Mutations of a minibinder against the TruD domain of Methanopyrus kandleri

The target is the TRUD domain of the probable tRNA pseudouridine synthase D from Methanopyrus kandleri.

Target sequence: GVPNYYGLQRFGSRRPVTHVVGKYVVLEDWEKAVKTFLTLEYPRESPEALEARRWLKEHWGEFKEALRRFPKFLDYERHILEHLARHPHDYINAFRRLPMWIRRMFVHAYQSYLFNRILSERIARGLPVHRPVEGDVTQDGLPTVPLPGFRTELSDGPQGEIEREVLEEEGVRLEDFEIKSMPELSAGGDRKPALL

Starting binder sequence: SDRIDEAVERFVEELEKRLGLESDAVKEIAEKVRKLLKPMLENSNFDEMDKSFDKLVKIIREVVKENGNNDDQVESVIELLYEAFMEVVGI

The two are predicted to dock like this:
């Protein structure tokens, strides 16, 4: 058996940054969610995309011009920019221009990122992944790691310490996953085995 | 088209490895995934994308449950579907 990590495809095929957008969605910082999606650079993107993102980062708010600069293959970004060109402060409804399943994937990506962080910390502290320790929440006799959400009950003992510390370091709380300004994205959470 | 085929092949491989689905169920899911992904690539109407995704999720839940799989296995297939769609749309 191997540790049950979520792989790179969960975090984006073009840019592995979907979990960063997801964090701002959970924190209901709609401007940062949109700005991250539109402007966060990843070196392996085409030069045309990188130039457009860099320009917009430096000229934040100039959305009509951004729309002229963003290449057609960045279709999702262009839909957001079309809204912002008409309504330059309406970030929540600009984000709502994306299909719901994509918006949900941003939240899932952040949950998966937290899961991976918690699992890595369990391993780094020398806790076993193939058998439980005191305080573990178990499934079929195996320790589990949370995909944190608003219904999550954290573990006790050493694993619970890890779970709380990771959330604190990230600056998020379980209740933040109840996303009141966009309730369709709220995530109750889950737990998965530490071992695949 | 090559991207769609690659994404579907990875999805099918994961279905077989993780879920033990019978060959006919895997084939049915793969065909439905392929049929719905092509219109999504050709369609810029995001409301239609959501409808197509919801329809595919419903079909997959039915096929996986009819194969005798439990709710956790159904949700695992849905997670794999999300990953396949993200790969195809290039987010």
């Amino acid at each position: 058996g191997v540790p049950n990590y979520y792989g790179l495809q969960r975090f984006g095929s073009r840019r592995p940054v979907t979990h960063v957008v997801g964090k701002y969605v959970v924190l209901e910082d709609w401007e940062k969610a949109v700005k991250t999606f539109l402007t966060l650079e990843y070196p392996r993107e085409s030069p045309e995309a990188l130039e457009a993102r860099r320009w917009l980062k430096e000229h934040w708010g100039e959305f009509k011009e951004a729309l002229r600069r963003f290449p057609k293959f960045l279709d999702y970004e262009r839909h957001i920019l079309e809204h912002l060109a008409r309504h330059p402060h309406d970030y929540i409804n600009a984000f709502r221009r994306l299909p719901m399943w994509i918006r949900r994937m941003f939240v899932h990506a952040y949950q998966s990122y937290l899961f991976n962080r918690i699992l890595s910390e369990r391993i780094a502290r020398g806790l076993p992944v193939h058998r439980p320790v005191e305080g573990d929440v178990t499934q079929d006799g195996l320790p589990t790691v949370p995909l944190p959400g608003f219904r999550t009950e954290l573990s006790d003992g050493p694993q619970g310490e890890i779970e709380r510390e990771v959330l604190e370091e990230e600056g998020v709380r379980l209740e933040d996953f109840e996303i009141k300004s966009m309730p369709e994205l709220s995530a109750g959470g889950d737990r998965k085995p530490a071992l695949l | 088209s090559d991207r769609i085929d690659e994404a579907v092949e990875r999805f099918v491989e994961e279905l077989e490895k993780r879920l033990g689905l019978e060959s006919d169920a895997v084939k049915e899911i793969a065909e439905k995934v392929r049929k719905l992904l092509k219109p999504m690539l050709e369609n810029s109407n995001f409301d239609e994308m959501d409808k197509s995704f919801d329809k595919l999720v419903k079909i997959i839940r039915e096929v996986v449950k009819e194969n005798g799989n439990n709710d956790d296995q159904v949700e695992s297939v849905i997670e794999l579907l999300y990953e396949a769609f993200m790969e195809v749309v290039g987010i």

All structures are computed, and every outcome reflects how a prediction model rates the variant's interface, not a measurement.

The first design mutates binder Phe46 to Tyr and is predicted to be strongly deleterious. Phe46, in helix 3, rests against target Tyr76, His79, Leu98 and Pro99, whereas the variant cannot be placed reliably. The added hydroxyl may lack room or a polar partner there. The starting binder remains the running best.

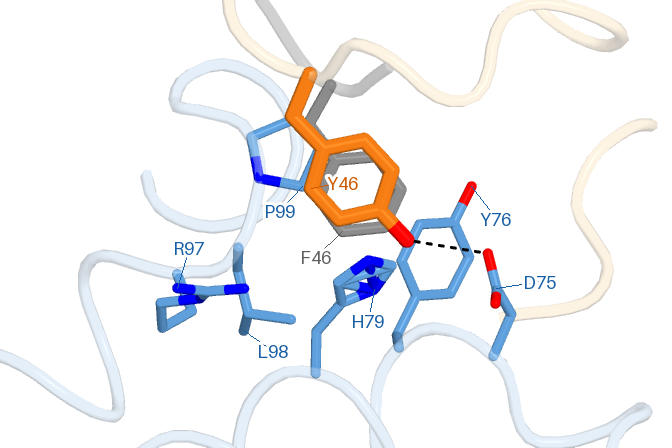
Phe46 to Tyr near target Tyr76, His79, Leu98 and Pro99, with the old side chain gray, the new one orange and target residues blue. In every panel, a dashed line is a polar contact in that particular model; the text goes by what most predictions agree on, which may be fewer bonds.

Mutating binder Asp50 to Glu and Ile91 to Val gives a design that underperforms heavily in silico. Asp50, in helix 3, hydrogen-bonds to the backbone of target Met100 and Trp101, while the terminal Ile91 lies against target Phe37, Tyr76, Ile102 and Phe106. The model finds no convincing arrangement for the variant. A longer acid could overshoot the backbone groups, although either mutation may be responsible.

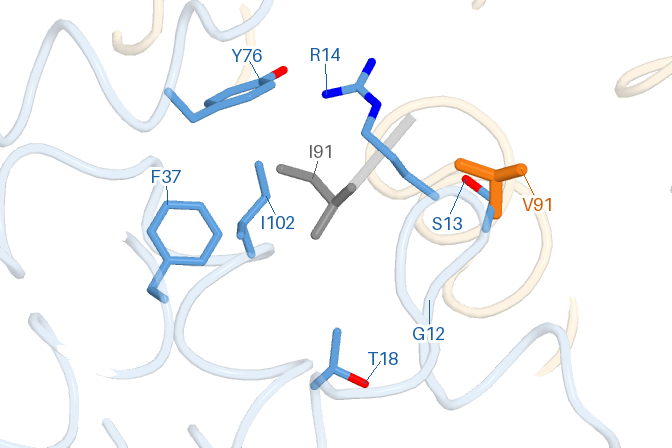
Ile91 to Val, overlaid on the earlier pose, near target Phe37, Tyr76 and Ile102.

On its own, binder Ile91 to Val is predicted to be deleterious. Valine keeps target Phe37, Ile102 and Phe106 but no longer reaches Tyr76, suggesting that it underfills this hydrophobic patch. Binder Glu83 gains contact with target Tyr6. The milder loss implies that Glu50 contributes to the previous result.

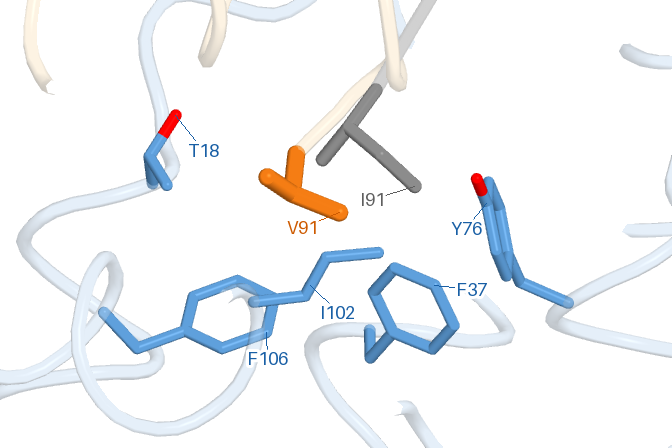
Ile91 to Val among target Phe37, Tyr76, Ile102 and Phe106.

Binder Leu56 to Ala, in helix 3, is predicted to be neutral. Neither side chain makes lasting contact with the target, and binder Phe46 slips away from target Leu98 at no apparent cost. The starting binder is retained.

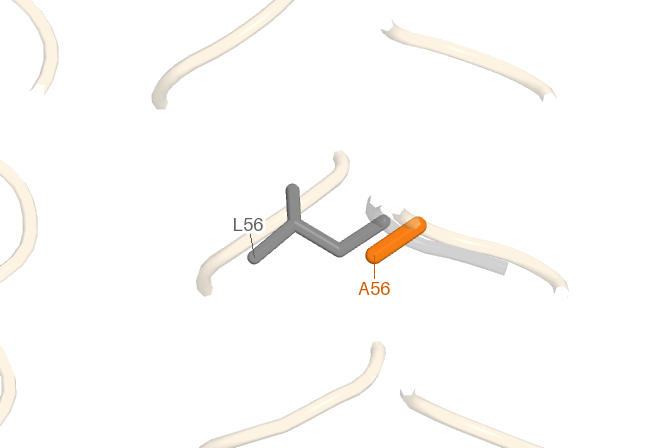
Leu56 to Ala, with no target residue close enough to show.

The design combining binder Tyr82 to Phe with Ile91 to Leu underperforms by a wide margin in silico. Tyr82, in helix 4, lies against target Trp101, Met105 and His108, and Ile91 occupies the hydrophobic patch. The variant has no dependable placement, so the effect of removing the hydroxyl cannot be separated from that of moving the side-chain branch.

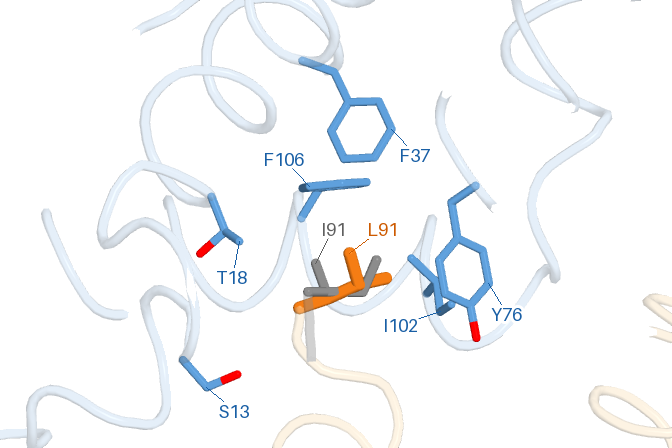
Ile91 to Leu, overlaid on the earlier pose, near target Phe37, Tyr76, Ile102 and Phe106.

Binder Phe85 to Gly, in helix 4, is predicted to be beneficial. The phenyl ring leans on target Trp101, which glycine only grazes. The contacts do not explain the gain, particularly as glycine tends to destabilize helices, though removing the ring might relieve crowding around the tryptophan. This design becomes the running best.

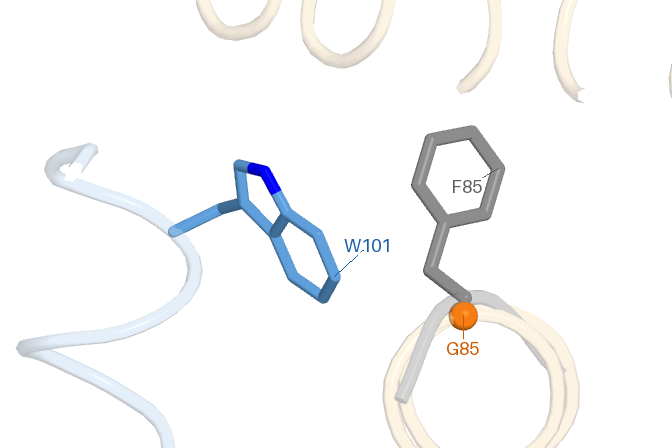
Phe85 to Gly beside target Trp101.

With binder Arg18 to Leu and Gly90 to Tyr, the predicted effect is neutral. Arg18, in helix 1, only brushes target Leu196, and leucine makes no stable contact. Near the binder's end, Tyr90 lies against target Arg14, Phe73 and Leu74, where glycine merely skims Arg14. Binder Leu41 also meets target Trp101. The extra contact brings no net benefit, and neither mutation is kept.

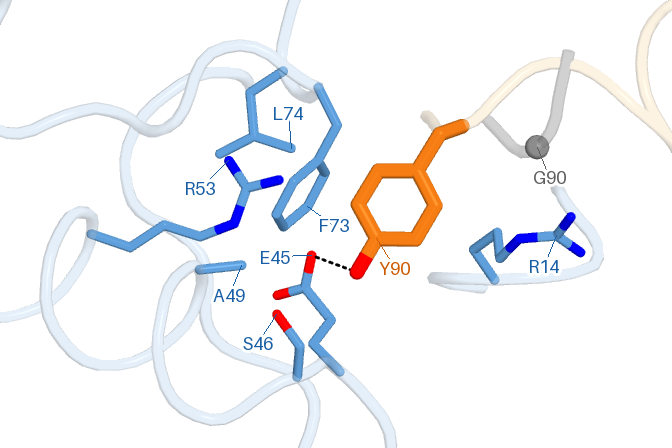
Gly90 to Tyr near target Arg14, Phe73 and Leu74.

A design with binder Met49 to Gln and Glu83 to Gln outperforms the running best in silico. In helix 3, methionine's nonpolar contacts with target Pro99 and Trp101 give way to hydrogen bonds with Tyr76 and Trp101, whose polar ring groups plausibly suit an amide. In helix 4, Gln83 gives up a salt bridge to target Arg10 and only brushes Gln9 and Met105. Binder Ser44 gains hydrogen bonds to target Asp75 and His79, and binder Leu41 meets target Trp101, while binder Glu79 loses its salt bridge to target Lys192. The mutations share the credit and are both carried forward.

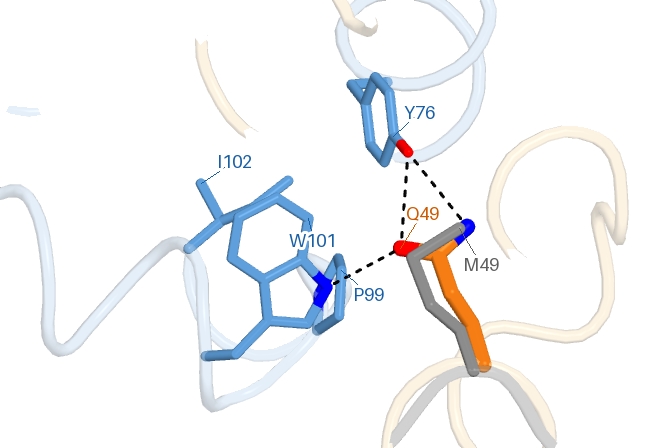
Met49 to Gln near target Tyr76, Pro99 and Trp101.

Binder Leu41 to Phe together with Glu79 to Asp is predicted to be deleterious. In helix 2, phenylalanine contacts target Trp101 as leucine does. In helix 4, Asp79 forms a salt bridge with target Arg10, replacing light contact with Tyr6 and His108. However, binder Ser44 loses its backbone hydrogen bond to target His79, and binder Met86 leaves target Trp101 and Ile102. These losses may outweigh the new charge pair, and the design is dropped.

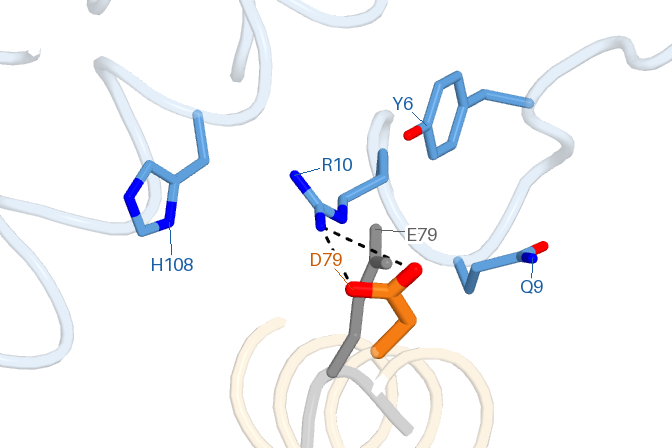
Glu79 to Asp near target Tyr6, Gln9, Arg10 and His108.

For binder Gln49 to Glu with Gln83 to His, the prediction is strongly deleterious. Gln49 hydrogen-bonds to target Tyr76 and Trp101 and Gln83 makes only glancing contacts, while the variant's position on the target is uncertain. Burying a negative charge between the two rings is a plausible cause, but His83 may contribute.

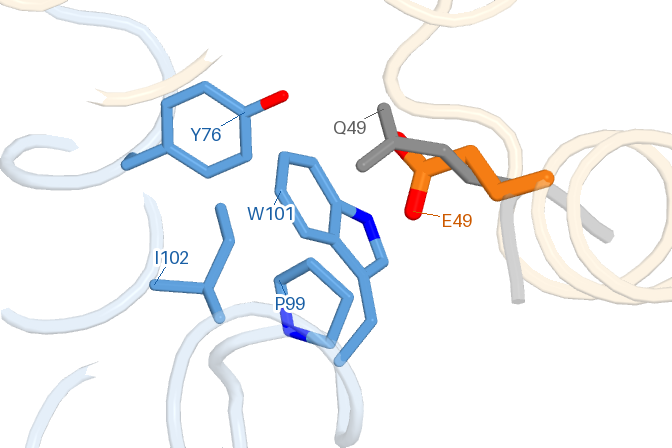
Gln49 to Glu, overlaid on the earlier pose, near target Tyr76, Pro99 and Trp101.

Binder Leu41 to Phe, paired with Gly85 to Asp, falls far short of the running best in silico. Both positions border target Trp101, and no credible complex emerges. Since Phe41 is compatible with a defined pose in an earlier design, suspicion falls on the charged Asp85, which would be costly to shield from water beside the tryptophan.

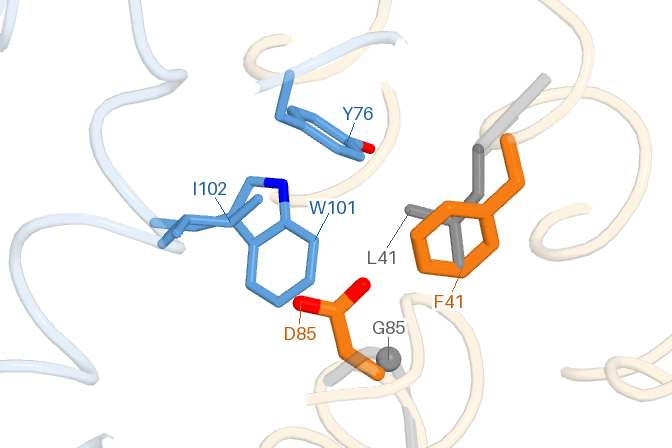
Leu41 to Phe and Gly85 to Asp, overlaid on the earlier pose, near target Tyr76, Trp101 and Ile102.

Mutating binder Glu87 to Asp and Val89 to Leu, both in helix 4, is predicted to be beneficial. Glu87 scarcely reaches target Gly12, whereas Asp87 forms a salt bridge with target Arg15. Val89 contacts target Tyr76 and Trp101, while the longer leucine meets Phe37, Tyr76 and Ile102. The binder shifts, bringing its Met40 against target Trp101 and its Tyr82 against target His108, and separating its Arg3 from the like-charged target Arg14. Binder Met86 leaves target Trp101 and Ile102. Better charge pairing and a fuller hydrophobic patch may both help, and the pair joins the running best.

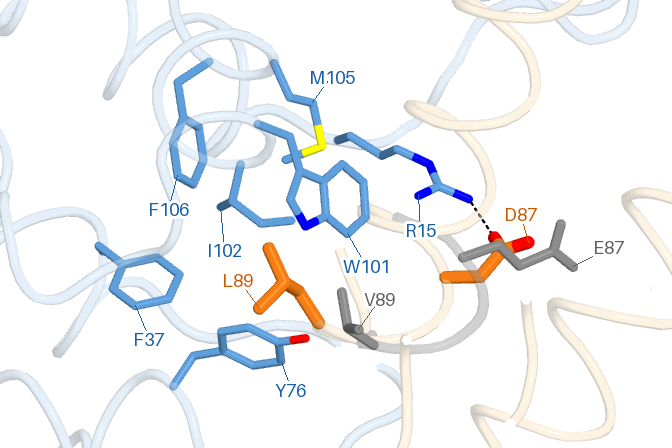
Val89 to Leu and Glu87 to Asp near target Arg15, Phe37, Tyr76 and Ile102.

The design with binder Phe53 to Leu and Gln83 to Leu underperforms markedly in silico. Leu53, in helix 3, still touches target Trp101 but lacks an aromatic face. Leu83 presses against target Arg10 and Met105, where glutamine only brushes Gln9 and Arg15. The pose moves, so that binder Met40 loses target Trp101, binder Glu75 loses its salt bridge to target Lys192, and binder Arg3 again approaches target Arg14. This rearrangement may account for the loss, and neither mutation is kept.

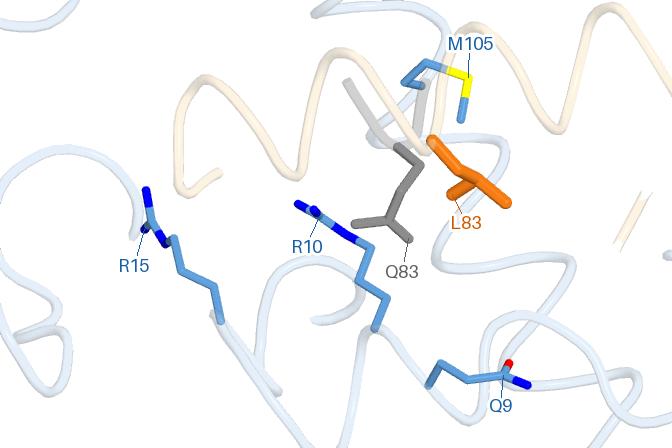
Gln83 to Leu near target Gln9, Arg10, Arg15 and Met105.

Binder Phe46 to Lys with Ile91 to Phe is predicted to be highly deleterious. Lys46 keeps target Pro99 and reaches Arg97, but abandons Asp75, Tyr76 and His79 and brings its positive charge near Arg103. Binder Ser44 loses its hydrogen bonds to the target as well. Phe91 spreads over target Arg15, Thr18, Phe37, Met105 and Phe106, without isoleucine's backbone hydrogen bond to Arg15. The lost ring and the charge repulsion at binder position 46 are plausible causes, although neither mutation is isolated.

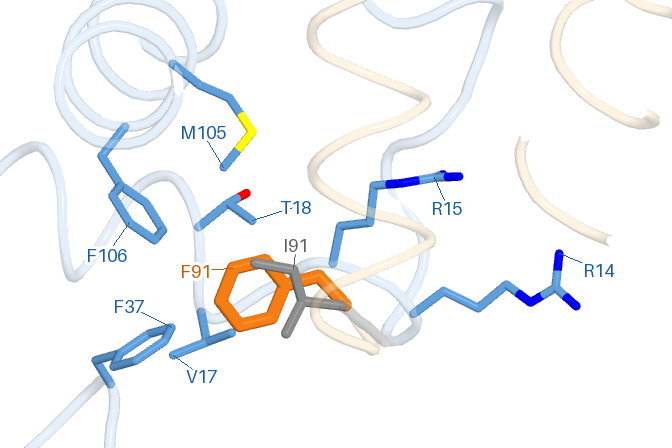
Ile91 to Phe near target Arg15, Thr18, Phe37, Met105 and Phe106.

Binder Arg10 to Phe with Phe53 to His underperforms in silico. In helix 1, Phe10 reaches the target's own Arg10, from a position that had no lasting contact. His53 stays against target Trp101 but is smaller and more polar than phenylalanine. Binder Tyr82 loses that tryptophan, and binder Glu75 loses its salt bridge to target Lys192. A looser enclosure of the tryptophan may contribute, and the running best stands.

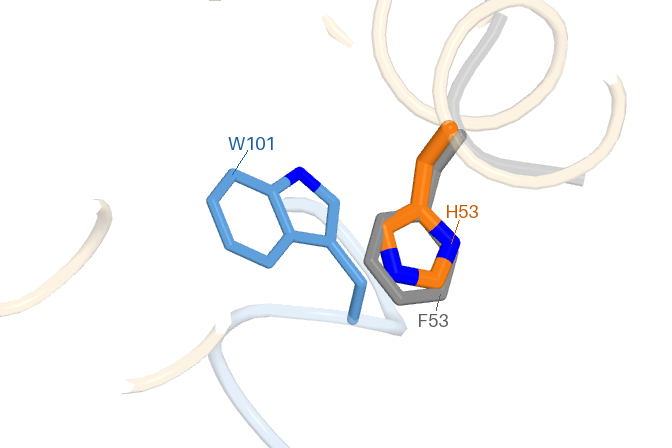
Phe53 to His beside target Trp101.

The best design overall carries the binder mutations Met49 to Gln, Glu83 to Gln, Phe85 to Gly, Glu87 to Asp and Val89 to Leu. It far outperforms the starting binder in silico, and its interface is predicted with confidence.

Final binder sequence: SDRIDEAVERFVEELEKRLGLESDAVKEIAEKVRKLLKPMLENSNFDEQDKSFDKLVKIIREVVKENGNNDDQVESVIELLYQAGMDVLGI

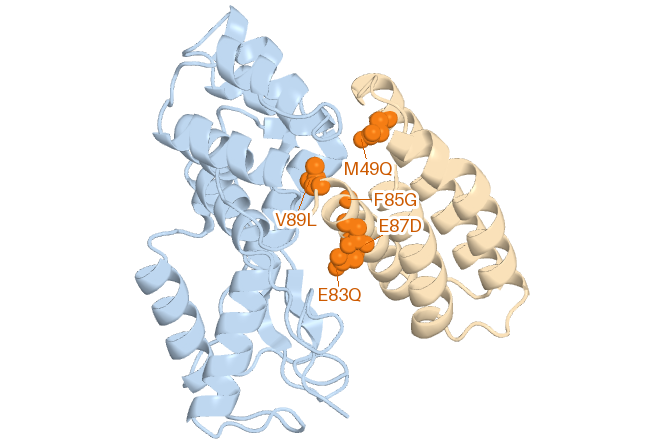
The final complex, with the target pale blue, the binder pale orange and the side chains that differ from the start as orange spheres.

The predictions favor a binder that surrounds target Trp101 with the nonpolar and aromatic side chains of Met40, Leu41, Phe53 and Tyr82, leaving position 85 small and uncharged. Binder Gln49 offers a neutral amide to target Tyr76 and Trp101, and binder Asp50 a short acid to the backbone of target Met100 and Trp101. Binder Phe46 fits against target Tyr76, His79 and Pro99, supported by hydrogen bonds from nearby Ser44. The target surface spanning Phe37, Ile102, Met105 and Phe106 takes the aliphatic side chains of binder Met86, Leu89 and Ile91. At the margins, binder Asp87 pairs with target Arg15, and binder Asp72 and Glu75 with target Lys192.

The clearest mutations to avoid are tyrosine at binder position 46 and valine at 91, each predicted to be deleterious alone. Paired mutations also argue, less directly, against lysine at 46, acids at 49 or 85, a longer acid at 50, and replacing Phe53. Extra peripheral contacts or a new salt bridge do not by themselves ensure a better predicted interface.